Mutating a nanobody against a DUF2087 domain-containing protein

Target, a DUF2087 domain-containing protein from Bacillota: MSTTELYFEIEKFQDSEGRLTLFPAKRRNKIISLFYLATKFEADVIYTEKQINEIIEANHTFQDKWLLRRELINLGLLCRLTDGSEYWLSKEPPLIENLLL

Starting nanobody, numbered sequentially along the chain: QVKLEESGGGLVQAGGSLRLSCAASGSISSIGTMGWFRQAPGKEREFVADIYVRDGYTYYADSVKGRFTIYRDNYKNTVYLQMNSLKPEDTAVYYCNAYDRRLVLNYWGQGTQVTVSS

This is the structural model for those sequences.
């Protein structure tokens, strides 16, 4: 199943602009939502923490950028230096299929 | 499963200090982040601070930056929140949180009351 097909499963958690309106409780929907949120970052770009927070803030409506950033990093979709000075989209992210087993 | 045991709450005068502790036990090998949230009466639960297990990186809410310090005892799987220069606005139930990166799941402690009197 393509990632595009998976993103249709979470449309009920989005507004008309594609922002997440809540963070899904079920594991499958959470993972799909995090992969969707990762698509808002560009490959091969180095971001500051402020820039990461701004992108996350622009793409959800429930004022919890701390949780979303934490989950993106812990899931391996977003990477950073140990001092937090640089962030980037993972070049070797986990395969969504393996997480959804 | 993961169990979180909080301690260190209490009553303190404004300007004082407290140290909260949270010990994690159980199936903790996949825990990626530990931290603290708080909830004051009539308010939503809010983020306070967290620390990444892998590299020790910390985040703080703006309201506590410079006054609170989160740190981890790598040996005991325990996270501490040193709270200095306490204000009445810091009065809340403080909840330990642990994030399991494999299960994509948050675990919460039962909470410990911090009361800062003027």
């Amino acid at each position: 199943m393509s990632t595009t097909e998976l993103y249709f499963e979470i449309e009920k958690f989005q507004d008309s602009e594609g922002r997440l309106t809540l963070f899904p409780a079920k594991r499958r929907n959470k993972i799909i939502s995090l992969f969707y949120l990762a698509t808002k970052f560009e490959a091969d770009v180095i971001y500051t923490e402020k820039q990461i927070n701004e992108i996350i803030e622009a793409n959800h409506t429930f004022q919890d950028k701390w949780l979303l950033r934490r989950e993106l990093i812990n899931l391996g979709l977003l990477c950073r230096l140990t001092d937090g000075s640089e962030y980037w989209l993972s070049k070797e992210p986990p395969l969504i299929e393996n997480l959804l087993l | 499963q993961v169990k979180l045991e909080e301690s260190g709450g209490g009553l303190v005068q404004a300007g004082g200090s407290l140290r909260l502790s949270c010990a994690a036990s159980g199936s903790i090998s996949s825990i990626g982040t530990m931290g603290w949230f708080r909830q004051a009466p009539g308010k939503e639960r809010e983020f306070v601070a967290d620390i990444y297990v892998r590299d020790g990186y910390t985040y703080y809410a703006d309201s506590v930056k410079g006054r609170f310090t989160i740190y981890r005892d790598n040996y005991k799987n325990t996270v501490y929140l040193q709270m200095n220069s306490l204000k009445p606005e810091d009065t809340a139930v403080y909840y330990c949180n642990a994030y399991d990166r494999r299960l994509v799941l948050n675990y919460w402690g039962q909470g410990t009351q911090v009361t800062v009197s003027s």

All structures and changes in binding described here are computed predictions, not measurements.

1. The first candidate carries G32D and N106H. G32, in CDR1, only grazes target N74, while N106, in CDR3, hydrogen-bonds to the helical target residues R70 and E71. Compared with the running best, so far the starting design, it shows a predicted loss of affinity. No reliable pose emerges. Histidine may fit poorly between those charged partners, but the new aspartate could equally be responsible.

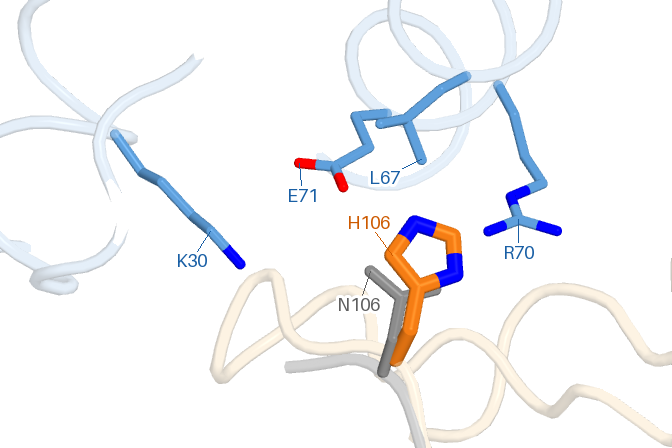
N106H laid onto the earlier design's pose near K30, L67, R70 and E71, with the old side chain gray, the new one orange and target residues blue. Here and below, any dashes link polar atoms that lie close in one sampled model; the discussion ignores those that don't recur across predictions.

2. Next come Y59F in CDR2 and Y99R in CDR3. Y59 lies against target E49, W66 and R69, hydrogen-bonding to R69; Y99 rests on target E71 and N74, hydrogen-bonding to E71. So edited, the binder is expected to bind less strongly. Its placement is uncertain. Both hydrogen-bonding hydroxyls are gone, and either loss could matter.

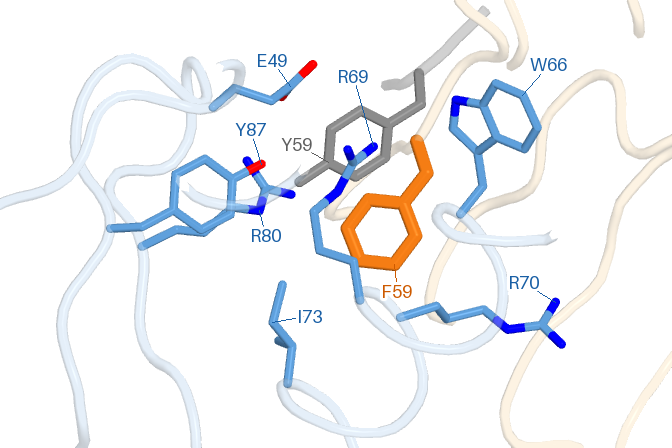
Y59F among target residues including E49, W66, R69 and Y87.

3. Y52T and Y99T replace the CDR2 ring that covers target R70, I73 and R80 and the CDR3 ring on target E71 and N74. With these introduced, predicted affinity falls. The model cannot settle on a pose. Threonine keeps a hydroxyl but probably lacks the reach and surface of an aromatic ring.

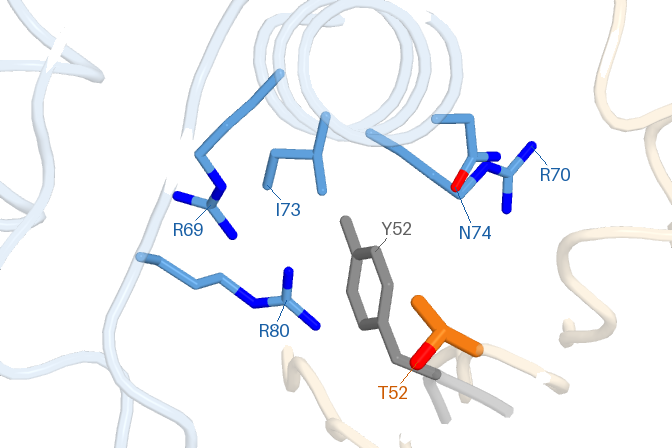
Y52T with target R69, R70, I73, N74 and R80.

4. Y99F removes the hydroxyl from the ring bonded to target E71. V104A trims a CDR3 valine that touches target R27, K30 and I31 and makes a backbone hydrogen bond to K30. The pair gives a predicted loss of affinity, with no dependable pose. Alanine can still bond through its backbone, so reduced packing or the missing hydroxyl is the likelier cause.

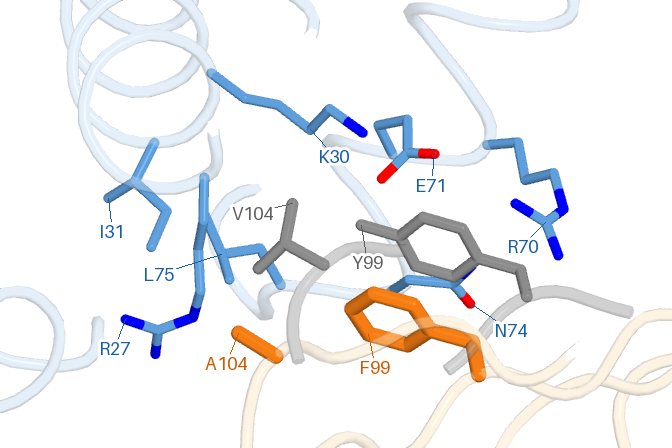
V104A and Y99F near target R27, K30, I31, E71 and N74.

5. Y99F now comes with D50A, at a CDR2 aspartate in marginal contact with target R70. The computed verdict is destabilizing for binding. The pose is again unresolved. Sharing Y99F with candidate 4 suggests that the bond to target E71 matters, though removing a negative charge near R70 could also hurt.

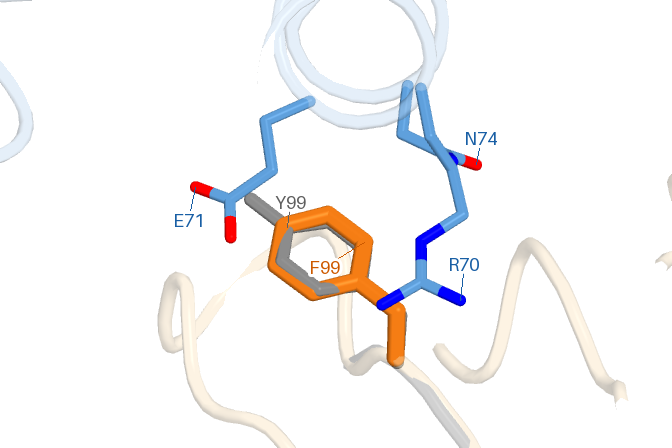
Y99F laid onto the earlier design's pose beside target R70, E71 and N74.

6. Y52F and Y57F remove two CDR2 hydroxyls. Y52 contacts target R70, I73 and R80; Y57 hydrogen-bonds to target E49 and lies over R80, D83 and G84. This candidate is predicted to associate more readily and becomes the running best. F52 covers target R70, I73 and N74, while F57 keeps its packing without the E49 bond. Binder Y59 loses contact with target W66. One or both sites may favor a plain ring because burying a hydroxyl costs more in lost hydration than it returns.

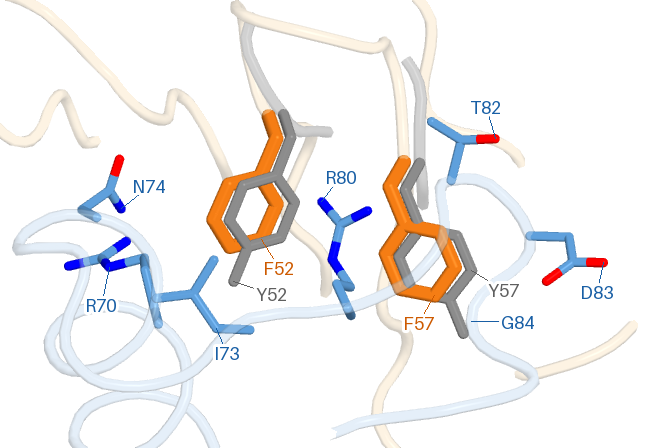
Y52F and Y57F with target R70, I73, N74, R80, T82, D83 and G84.

7. V104L alone lengthens the side chain that meets target R27, K30 and I31. Against the running best, the binder shows a predicted gain in affinity, and L104 is carried forward. Leucine keeps the packing and backbone bond at target K30, and binder Y99 gains contact with target R70. However, binder D50 loses a salt bridge to R70, and binder L103 its backbone bond to target R27. These contacts do not clearly explain the gain; leucine may simply seat the loop better.

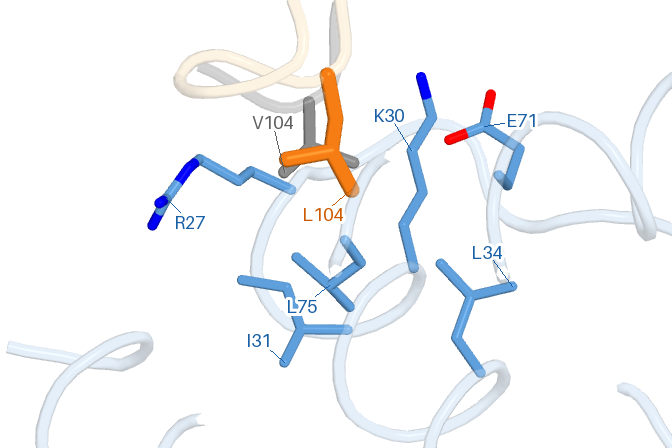
V104L near target R27, K30, I31, L34, E71 and L75.

8. Y99R and L104S alter the tyrosine now lying on target R70, E71 and N74 and the leucine against target K30. With these mutations, the binder is expected to bind far less strongly. No credible pose is found. Arginine could in principle pair with E71, but it brings positive charge near R70, while serine gives up nonpolar surface.

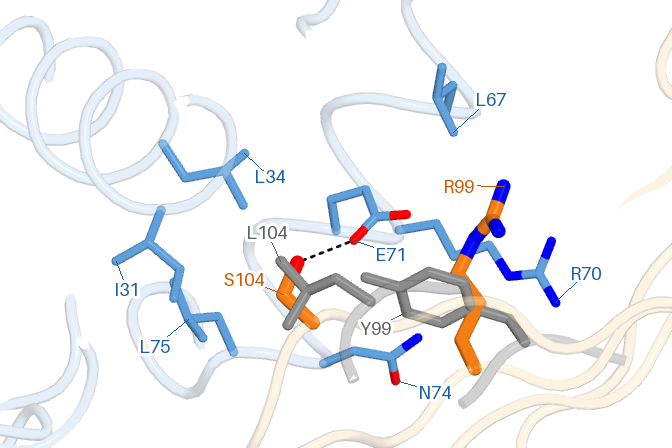
Y99R and L104S amid target residues including I31, L34, R70, E71 and N74.

9. L104S is tried alone, replacing the leucine that leans on target K30 and bonds to it through the backbone. Predicted affinity falls sharply, and the binder has no well-defined placement. This mutation is therefore damaging without Y99R. With leucine favored over valine, and alanine part of a losing pair, the site appears to want a sizeable hydrophobic side chain.

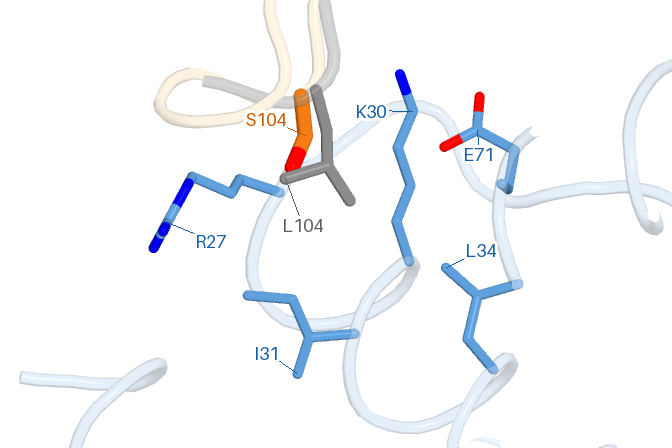
L104S laid onto the earlier design's pose near target R27, K30, I31, L34 and E71.

10. F57Y and Y59L change neighboring CDR2 rings. F57 covers target R80 and the loop residues T82, D83 and G84; Y59 touches target E49 and R69 and now hydrogen-bonds to target Y87. The result is a large predicted loss. Y57 regains the E49 bond but leaves T82, and L59 retains only R69. The restored bond apparently cannot offset the lost packing and Y87 bond.

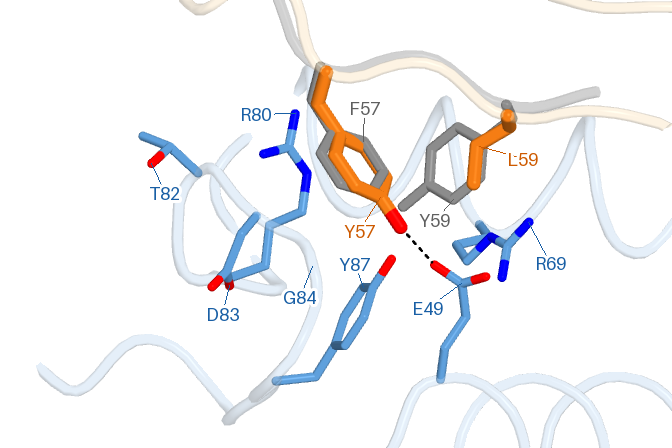
F57Y and Y59L with target residues including E49, R69, R80, T82 and Y87.

11. F57Y and L104V restore the starting residues over the target's T82–G84 loop and against target K30. The model rates this destabilizing for binding. Y57 bonds to target E49, V104 touches target R27, K30 and I31, and binder D50 and L103 recover their links to target R70 and R27. Binder Y59 trades target Y87 for N53, and Y99 loses target R70. The outcome agrees with candidate 7 and shows that recovering polar contacts need not improve a design.

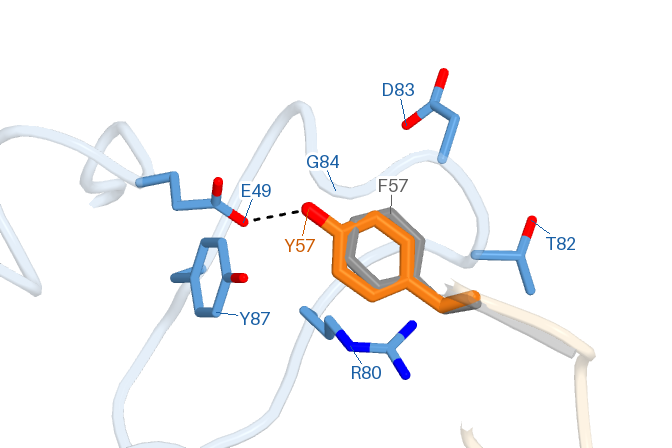
F57Y beside target E49, R80, T82, D83, G84 and Y87.

12. R102Q removes a positive charge from a CDR3 residue whose backbone hydrogen-bonds to target R27. The candidate is predicted to associate about as readily as the running best, which stays unchanged. Q102 makes the same bond, so the side chain probably contributes little.

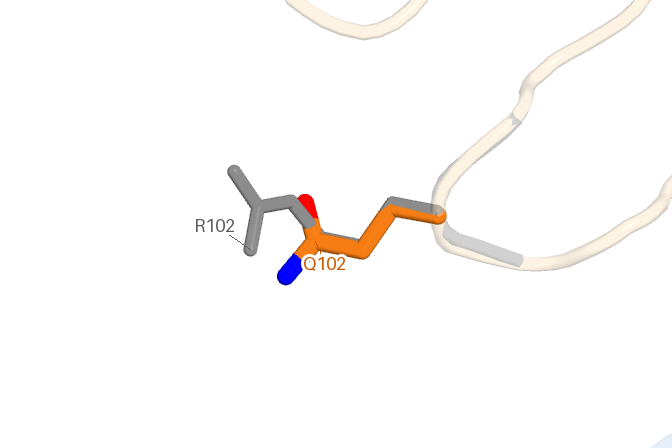
R102Q, with no target residue close enough to be drawn.

13. F52D and Y99R put charges in place of the rings on target R70, I73 and N74 and on target R70, E71 and N74, respectively. Relative to the running best, the binder shows a large predicted loss of affinity. No trustworthy pose results. Although each new charge has a possible partner, neither side chain is likely to replace a ring's broad contact with the helix.

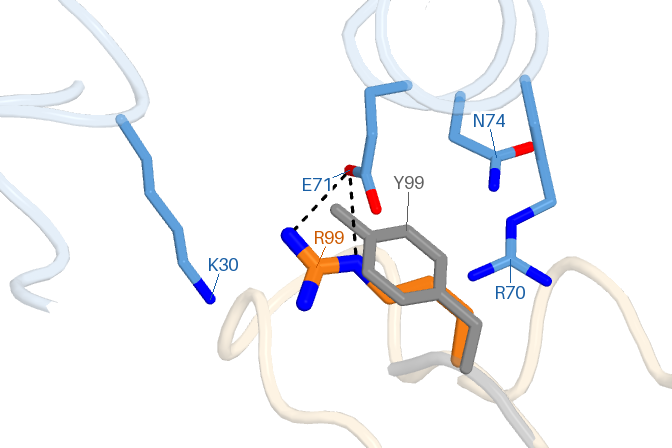
Y99R near target K30, R70, E71 and N74.

14. Y59L and Y99V exchange the tyrosines hydrogen-bonded to target Y87 and E71 for aliphatic residues. This binder is expected to bind much less strongly, and its docking is uncertain. Neither replacement can form a side-chain hydrogen bond, which suggests that hydrophobicity alone is insufficient at one or both sites.

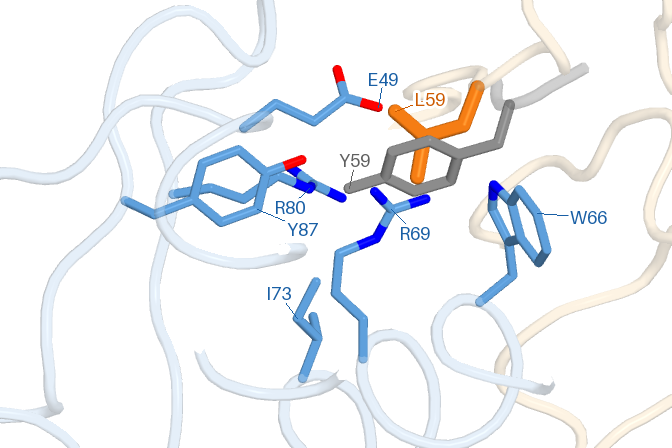
Y59L among target residues including E49, R69, I73 and Y87.

15. Y99W alone enlarges the ring that rests on target R70, E71 and N74 and bonds to E71. With tryptophan introduced, computed affinity drops steeply, and no pose is convincing. The indole is bulkier and places its hydrogen-bond donor differently. Since candidates with F, T, V or R here also lose, albeit with other mutations, the site probably needs both tyrosine's shape and its hydroxyl.

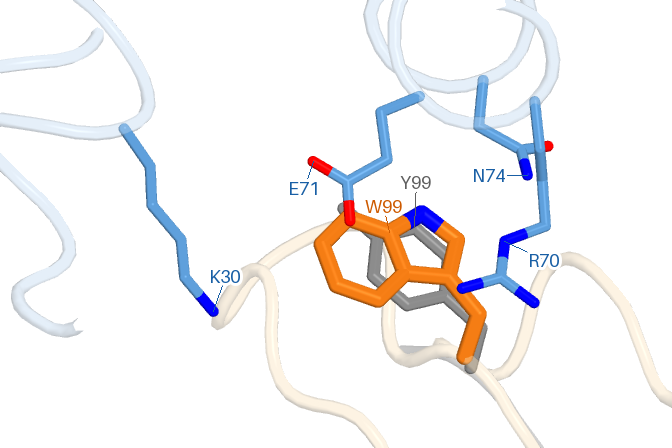
Y99W with target K30, R70, E71 and N74.

16. F52Y and F57Y return hydroxyls to the rings on target R70, I73 and N74 and on target R80 and its adjoining loop. The predicted loss of affinity is large. Y52 keeps the same partners, while Y57 gains the bond to target E49 and loses T82. These modest shifts hardly explain the size of the drop, but the direction matches candidate 6, again without separating the two positions.

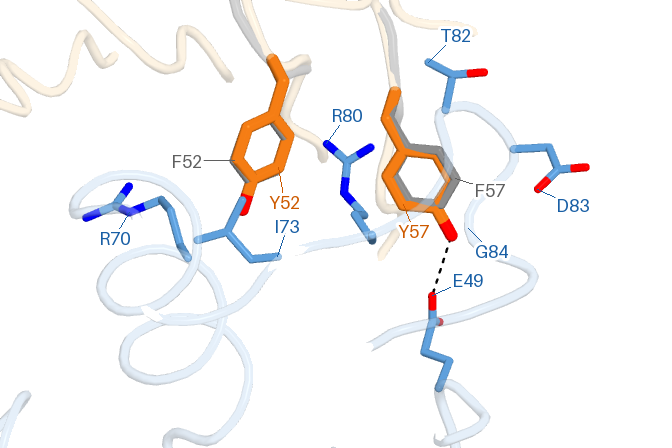
F52Y and F57Y with target residues including E49, R70, I73, R80 and T82.

17. F52L replaces the ring on target R70, I73 and N74, and L103Y enlarges a CDR3 residue that just brushes target R27. The computed effect is strongly destabilizing. The binder shifts, leaving L52 without a stable contact and Y103 still at the fringe of R27. Binder D55 loses its salt bridge to target R80, and F57 leaves target R80 and D83. Framework residues F37, E44 and R45 instead meet target R70, Q63 and D64, respectively. The ring at 52 may anchor CDR2, though L103Y could contribute to the shift.

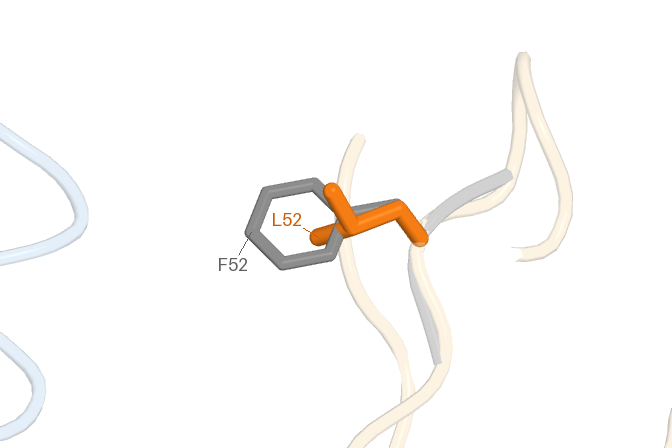
F52L, with the old binder laid onto the new pose and no target residue close enough to be drawn.

18. R101K and N106D both fall in CDR3, where R101 touches target N74 and N106 now hydrogen-bonds to target R70. The candidate is predicted to associate far more readily and becomes the running best. K101 keeps the N74 contact, and D106 forms a salt bridge with R70 despite lying near the like-charged target E71. That bridge is the most plausible source of the gain, but neither mutation is tried alone.

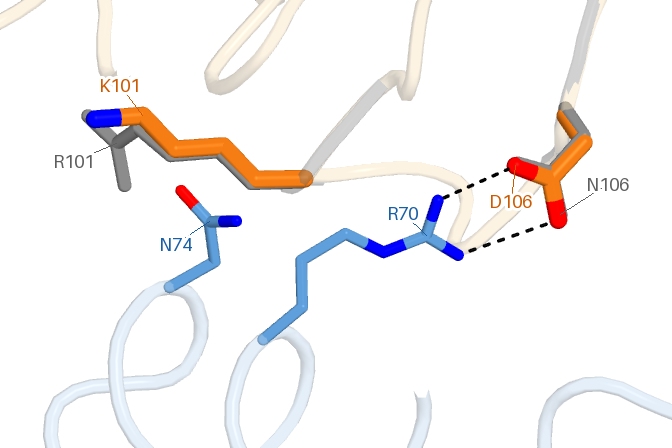
N106D and R101K with target R70 and N74.

The best design overall is candidate 18, which carries Y52F, Y57F, R101K, V104L and N106D. It has a confidently modelled interface and is predicted to bind far better than the start.

Final sequence: QVKLEESGGGLVQAGGSLRLSCAASGSISSIGTMGWFRQAPGKEREFVADIFVRDGFTYYADSVKGRFTIYRDNYKNTVYLQMNSLKPEDTAVYYCNAYDKRLLLDYWGQGTQVTVSS

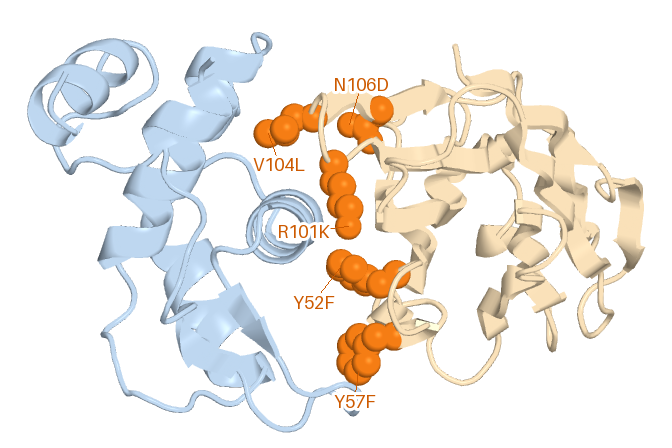
The whole final complex, with the target pale blue, the binder pale orange and side chains that differ from the start shown as orange spheres.

The predictions favor a binder that surrounds the target helix bearing R70, E71, I73 and N74. They favor phenylalanine at binder position 52 and tyrosine at 99, where it can hydrogen-bond to E71. Aspartate at 106, tried together with lysine at 101, gives target R70 a charged partner. Binder T33 and N97 also meet R70, and F47 covers target W66, though these positions are untested.

On one flank, the favored CDR2 has phenylalanine at 57 over target R80 and the T82–G84 loop, tyrosine at 59 reaching target Y87, and the unvaried D55 paired with R80. On the other, leucine at 104 lies against target K30 and I31, while the CDR3 backbone bonds to R27 and K30. Position 102 accepts glutamine as well as arginine.

The predictions argue against a small or polar residue at 104, tryptophan at 99 and restoring tyrosine at both 52 and 57. On the evidence of paired mutations, they also disfavor other replacements for Y99, replacing Y59, and non-aromatic residues at 52.